The surface this nanobody covers on its target, an anti-sigma factor antagonist from Micromonosporaceae, comprises a long N-terminal loop, the strand that follows it and one face of a nearby helix.

Target sequence: MTDGRWEMSPDLESTAAELSLTVVRDGAEVRVAADGEVDMSTADSLRDCLDELLDQKPEKVVVDLAGVTFLDSSGIATLVRAYNRAINQGAGLNVVNCQANVRRVLELTGLLAVMTEGT

Starting nanobody: QVQLQESGGGLVQAGGSLRLSCAASGNTYGIFNMGWYRQAPGKERELVAGISRGGSTGYADSVKGRFTISRDNAKNTVYLQMNSLKPEDTAVYYCAVQRRPPGSSSVTITYWGQGTQVTVSS

Predicted complex (target, then binder):
């Protein structure tokens, strides 16, 4: 099932994107599911999305990376920035459901344990 | 950041009508598609109706001729007028909107509402 996709109606605007984000609020927790690639062309948009969510002072942000097939240094920097910002304002930020290649990148950079605690 | 506020659900007799509303607030610049999904108990969530910024619409076959989607761009609000309701229309109805952030052509963001219950009694 393609949540948030409008593929049943050819008259709607195209939803095609290199990175698709889905935002769901559940009380004081906000979940952002990402699908696609996080690289130099998309990382700033992810950063801005996380910044806007953190502006609302959630207690916790969960970044679901299940659909992320590629994560480069721009994406890592974005996640680190959001994590540090969350901690500095008294919130939490976790990443969940990483695919194997992304998990490997987070392990090699020392971030996996930090960002996945409390899973 | 976009917040969605759904309203208009409830209990109605078969053959009756309801009008759902979903108001988007916050960082609404760049919203292009708005629409409604529904999920009945034990079933998968399905698209009911969608509407583009320019007013182009699409409907699930099961609701064509009975449901009408519309939007008020000044209020950032999407509506679903549901006429000739049937018990089979009973579900939680979810608002969804899609936004393309300024300065990026590569990213689409989808926001979901919390849902509003529609119950159609026979």
């Amino acid at each position: 099932m393609t949540d948030g996709r409008w593929e049943m109606s050819p008259d709607l605007e195209s939803t095609a994107a290199e990175l698709s984000l889905t935002v769901v609020r559940d009380g004081a927790e906000v979940r952002v599911a990402a699908d696609g690639e996080v690289d130099m062309s998309t990382a700033d948009s992810l950063r801005d999305c996380l910044d806007e969510l953190l502006d609302q002072k959630p207690e916790k942000v969960v970044v679901d990376l299940a659909g992320v097939t590629f994560l480069d240094s721009s994406g890592i920097a974005t996640l680190v920035r959001a994590y540090n910002r969350a901690i500095n304002q008294g919130a939490g930020l976790n990443v969940v459901n990483c695919q194997a290649n992304v998990r490997r990148v987070l392990e090699l950079t020392g971030l996996l344990a930090v960002m996945t605690e409390g899973t | 950041q976009v917040q969605l506020q759904e309203s208009g659900g409830g209990l109605v007799q078969a053959g009756g009508s309801l009008r759902l509303s979903c108001a988007a607030s916050g960082n609404t610049y760049g919203i292009f598609n708005m629409g409604w999904y529904r999920q009945a108990p034990g079933k998968e969530r399905e698209l009911v109706a969608g509407i583009s910024r320019g007013g182009s619409t699409g409907y699930a076959d099961s609701v064509k001729g009975r449901f009408t989607i519309s939007r008020d761009n000044a209020k950032n609000t999407v509506y679903l007028q549901m006429n000739s309701l049937k018990p089979e229309d009973t579900a939680v109805y979810y608002c969804a909107v899609q936004r393309r952030p300024p300065g990026s052509s590569s990213v689409t963001i989808t926001y979901w509402g919390q849902g509003t219950q529609v119950t159609v009694s026979s």

Residues are numbered sequentially along each chain, not by an antibody scheme. All structures and effects described here are computed predictions, not measurements. Each mutant is compared with its parent, the best design so far.

What is the expected outcome of Q98N, which shortens a CDR3 glutamine resting against target W6? Binding probably improves, and this mutant becomes the parent. N98 hydrogen-bonds to W6 and touches target T15, while binder F32 and T108 also gain contact with T15. The shorter amide may let the target loop settle closer.

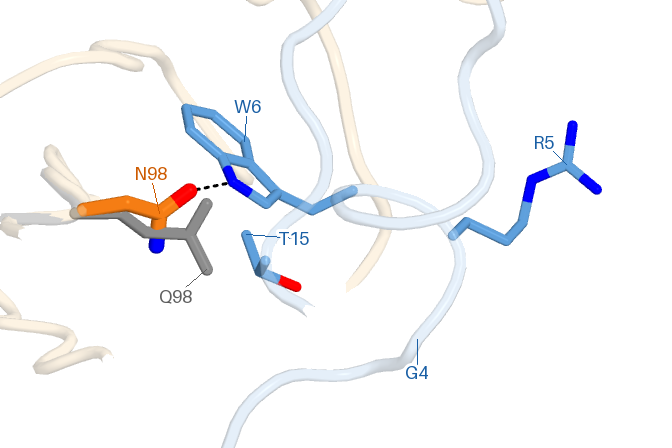
Q98N beside target W6 and T15, with the old side chain gray, the new one orange and target residues blue. Each close-up shows one of several predicted models, with close polar atoms joined by dashes; the discussion ignores those that don't recur across predictions.

Binder G35 grazes target W6, and binder S56 lies against target D11; does G35I+S56N reduce affinity? No, predicted affinity increases, and both mutations are carried forward. I35 and N56 keep much the same contacts, while binder N98 stops packing against W6. The contacts do not explain the gain, and neither mutation can be credited alone.

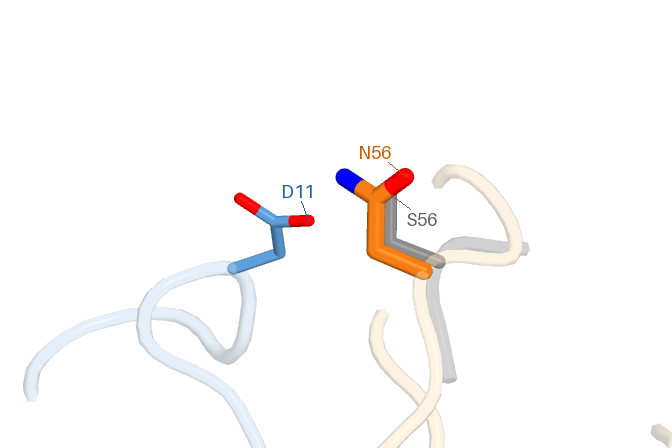
S56N beside target D11.

Should I prioritize F32Y+T108R, given that F32 touches target E13 and T15, while T108 hydrogen-bonds to the T15 backbone and pairs with the target strand? No, modelled binding falls sharply. R108 keeps those bonds and adds others to target T15 and S20, but binder Y32 and N98 lose T15. Added bulk at either site may displace the loop.

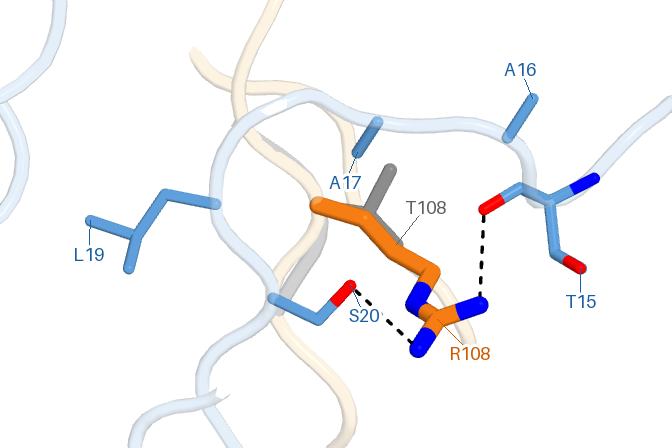
T108R among target T15, L19 and S20.

What should we expect from G50N+T108N, which replaces that same threonine and a glycine just brushing target L12? Binding probably weakens. N50 packs against L12, and N108 keeps the strand pairing but loses the hydrogen bond to the target T15 backbone. Threonine's compact, branched shape may suit this strand better than asparagine or arginine, though neither is tested alone.

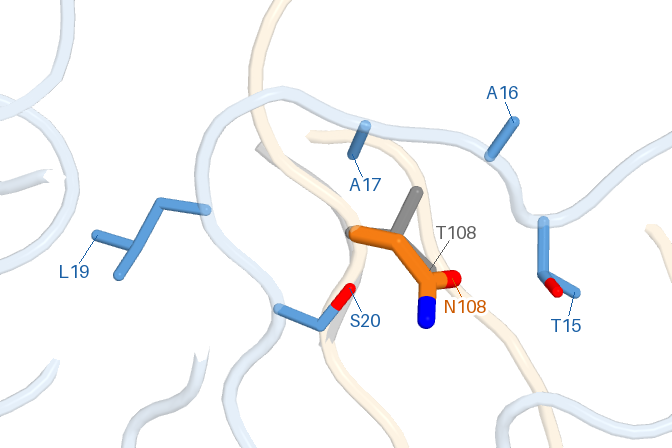
T108N among target T15, L19 and S20.

Does N56T+S104Y reduce affinity, when N56 touches target D11 and S104 hydrogen-bonds to target S45? No, computed affinity holds steady, and the parent stays. T56 still meets D11, while Y104 lies against target D44 and S45 and hydrogen-bonds to D48. These added contacts with a polar surface seem to bring little net benefit.

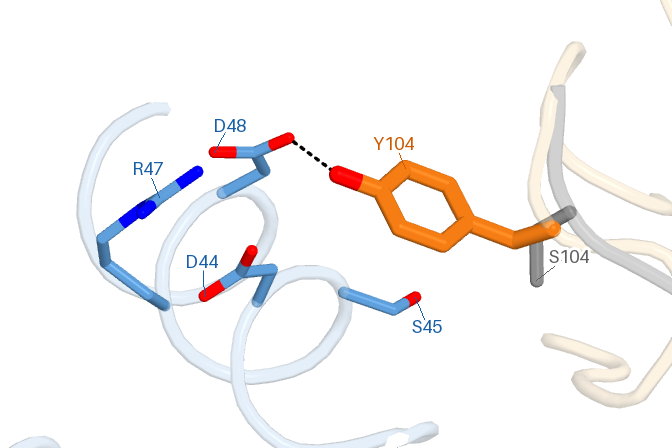
S104Y near target D44, S45 and D48.

Binder N33 hydrogen-bonds to the backbone of target E13, and binder I109 nestles against target L21 and C49; is N33I+I109S worth prioritizing? No, predicted binding drops steeply. The mutant cannot be placed reliably, so its contacts are unknown. Isoleucine cannot make the side-chain hydrogen bond, and serine offers little hydrophobic surface, so either mutation could be responsible.

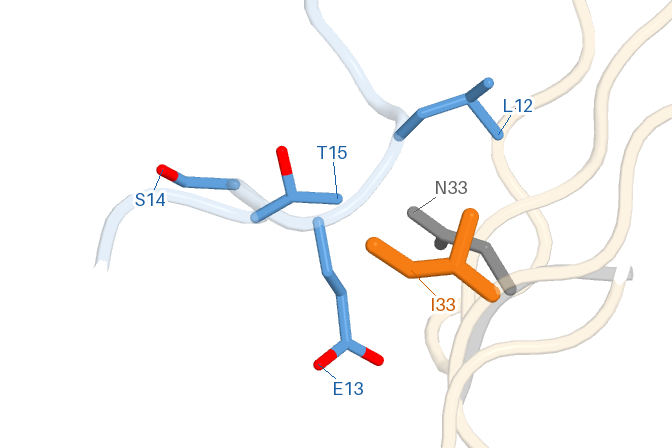
N33I overlaid on the parent's pose, near target L12 through T15.

What is the likely result of T57H+Y59I, where the old side chains only skim target S9 and M8, respectively? Binding is predicted to be unchanged, so the parent is kept. H57 grazes target D11, and I59 grazes W6 and M8. Both positions appear too peripheral to matter much.

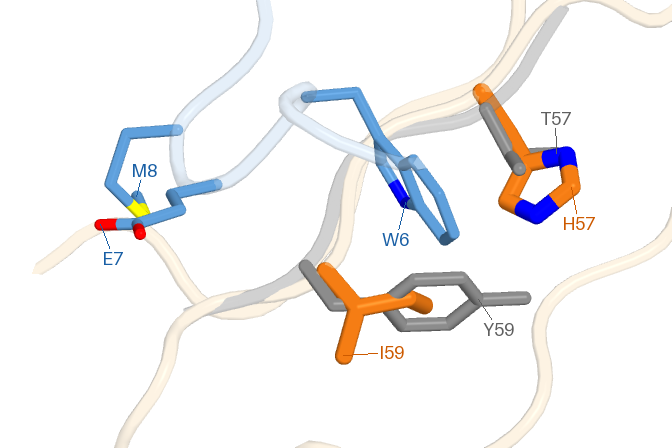
T57H+Y59I near target W6, E7 and M8.

S104 hydrogen-bonds to target S45, and the S106 backbone pairs with target E18 and L19; does S104D+S106G lower affinity? No, modelled affinity is about the same, and the parent remains. D104 has no stable contact, but binder S105 takes over the bond to S45. G106 preserves the pairing, presumably because it requires only main-chain atoms.

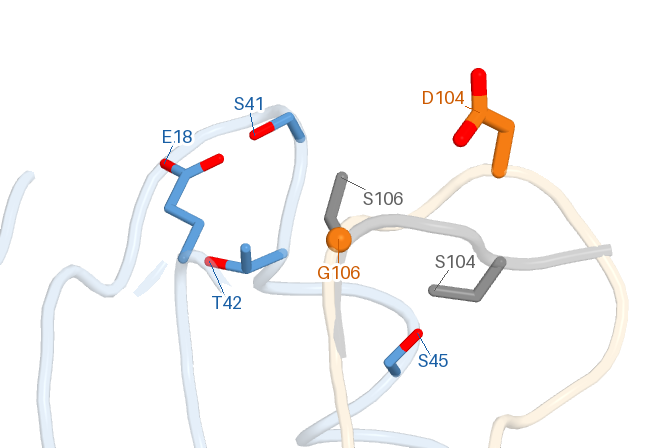
S104D+S106G near target E18, T42 and S45.

Should I prioritize N33H, which changes only the asparagine that lies against target E13 and bonds to its backbone? No, expected binding falls a long way. H33 trades E13 for packing against target L12, and binder N98 loses target T15, among other losses. Together with the isoleucine mutant, this suggests that a small amide here helps hold the loop in place.

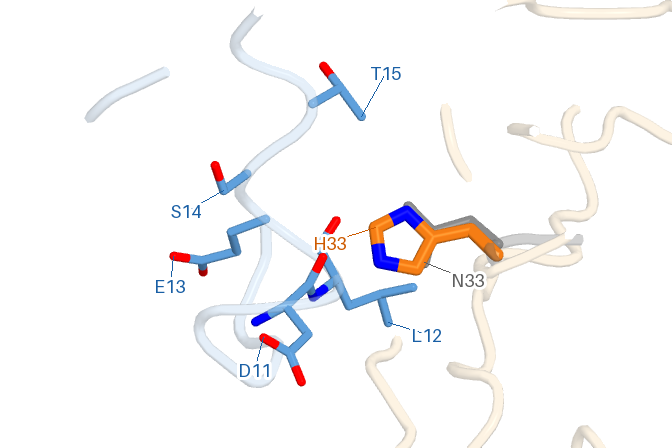
N33H beside target L12, E13 and T15.

What is the expected outcome of N27R, at a CDR1 asparagine hydrogen-bonded to target E52? Binding probably stays level, and the mutation is not kept. R27 forms a salt bridge with E52. Binder R99 already pairs with that glutamate in the parent, so another positive charge may add little.

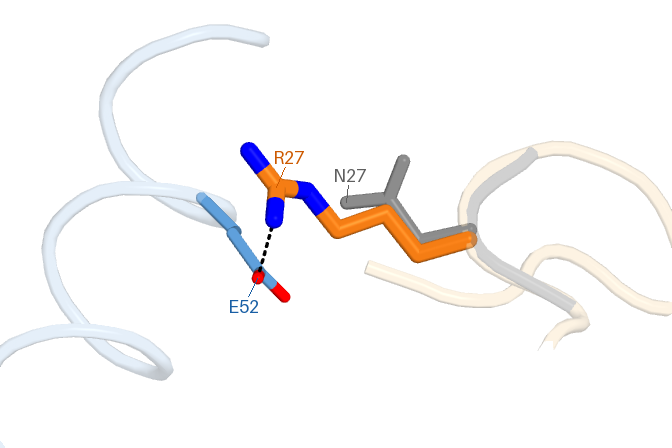
N27R beside target E52.

Does Y59V reduce affinity by removing a ring that lightly brushes target M8? No, predicted affinity is steady, and the parent stands. V59 makes no lasting contact, which again suggests a dispensable side chain. Binder S104 also loses its bond to target S45 without evident cost.

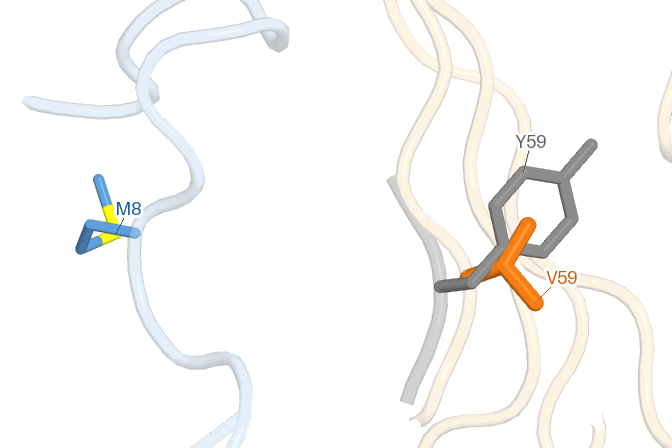
Y59V near target M8.

Should S52N+I109L be a priority, given that S52 touches target L12 and I109 sits against target L21 and C49? No, computed binding falls. Both replacements keep their partners, and binder N33 gains contact with L12, so the contacts offer no clear explanation. Isoleucine's branching may favor the strand, but N52 could equally be the cause.

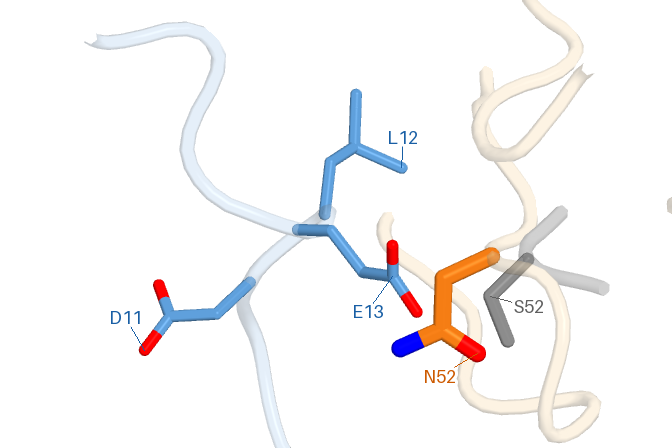
S52N near target D11, L12 and E13.

What should we expect from F32K+R100T, where F32 leans on target E13 and T15 and R100 hydrogen-bonds to the target S14 backbone? Binding is probably much weaker. K32 keeps E13 and bonds to the S14 backbone but loses T15, while T100 has no stable partner. As with Y32, lost packing at T15 may matter, although removing the arginine could also explain the drop.

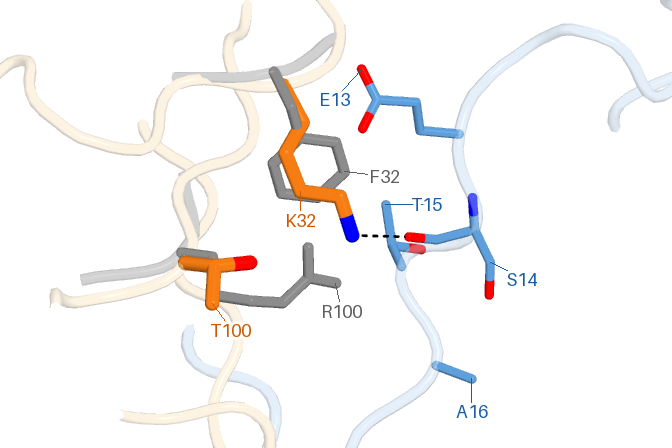
F32K+R100T near target E13, S14 and T15.

Binder G58 scarcely reaches target M8 and S9, while binder Y111 covers target V23; does G58N+Y111M reduce affinity? No, modelled affinity hardly moves, and the parent is retained. N58 touches target L12, and binder D61 comes near the like-charged target E7. M111 still covers V23, suggesting that a flexible hydrophobic chain can stand in for the ring.

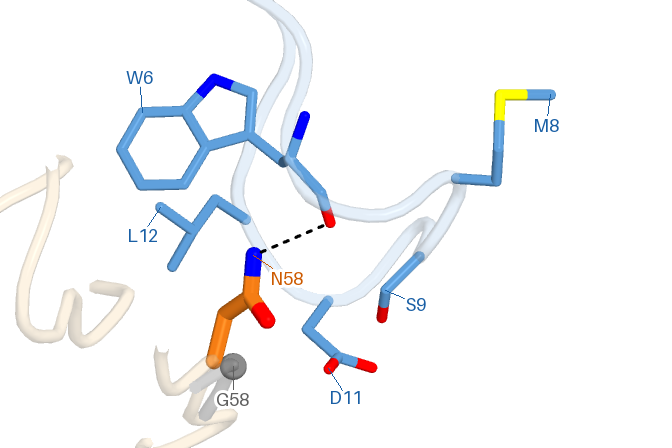
G58N near target M8, S9 and L12.

Should I prioritize N98R+T108A, when both old residues touch target T15 and T108 also bonds to its backbone? No, predicted binding is far weaker. R98 still touches T15, but A108 retains only its backbone pairing with target L19 and L21. A new salt bridge from binder R100 to target E13 does not compensate. Losing threonine may again be costly, as may the extra bulk at 98.

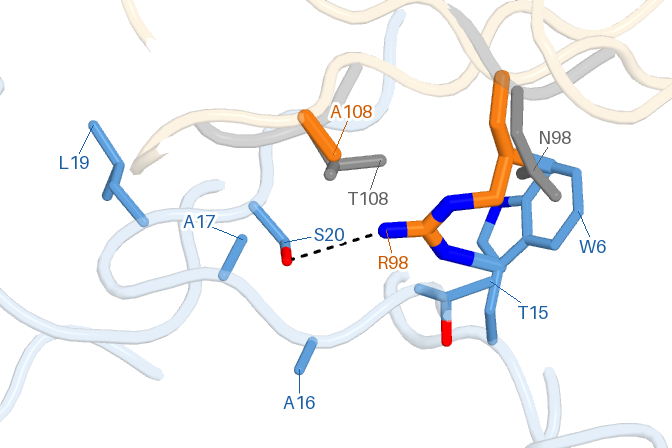
N98R+T108A near target W6, T15 and L19.

What is the expected outcome of Y111R, which replaces the tyrosine lying on target V23? Binding probably diminishes greatly. No dependable pose emerges, so new contacts cannot be assigned. Since methionine is tolerated here, the likely problem is placing a charge against a hydrophobic spot.

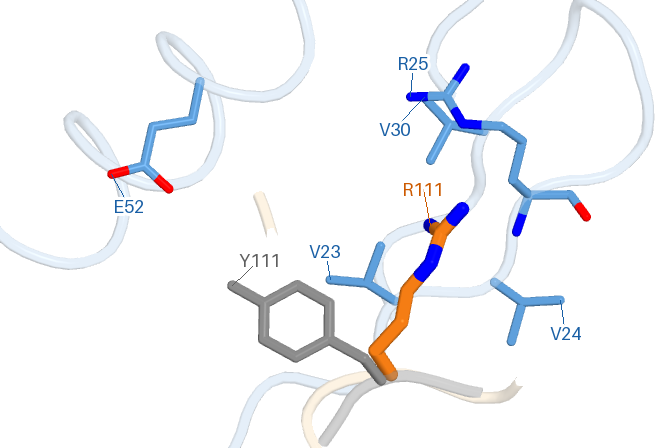
Y111R overlaid on the parent's pose, near target V23, R25 and E52.

The best design overall is Q98N+G35I+S56N, with a confidently modelled interface and far better predicted binding than the start.

Final nanobody: QVQLQESGGGLVQAGGSLRLSCAASGNTYGIFNMIWYRQAPGKERELVAGISRGGNTGYADSVKGRFTISRDNAKNTVYLQMNSLKPEDTAVYYCAVNRRPPGSSSVTITYWGQGTQVTVSS

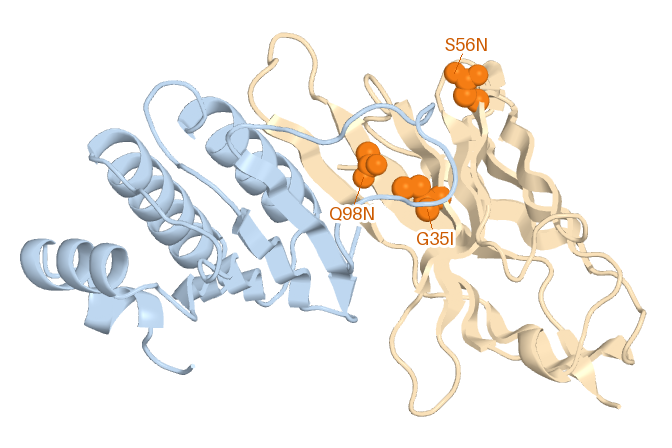
The final complex, with the target pale blue, the binder pale orange and the side chains of I35, N56 and N98 as orange spheres.

The predictions favor a binder whose residues 106 to 112 pair, backbone to backbone, with target E18 through V23. Along this stretch they favor threonine at 108 and isoleucine at 109, although both are only ever changed alongside another mutation. Position 111 suits an uncharged, largely hydrophobic side chain such as tyrosine or methionine over target V23.

Against the target loop from E13 to T15, the clearest preferences are for asparagine at binder positions 33 and 98. Keeping binder F32 and R100 is supported less directly, and I35 and N56 are favored as a pair. Binder positions 27, 57 to 59, 104 and 106 tolerate the substitutions tried without predicted gain. The predictions argue against histidine at 33, arginine at 111, and giving up the close fit around target T15 in exchange for extra hydrogen bonds or salt bridges.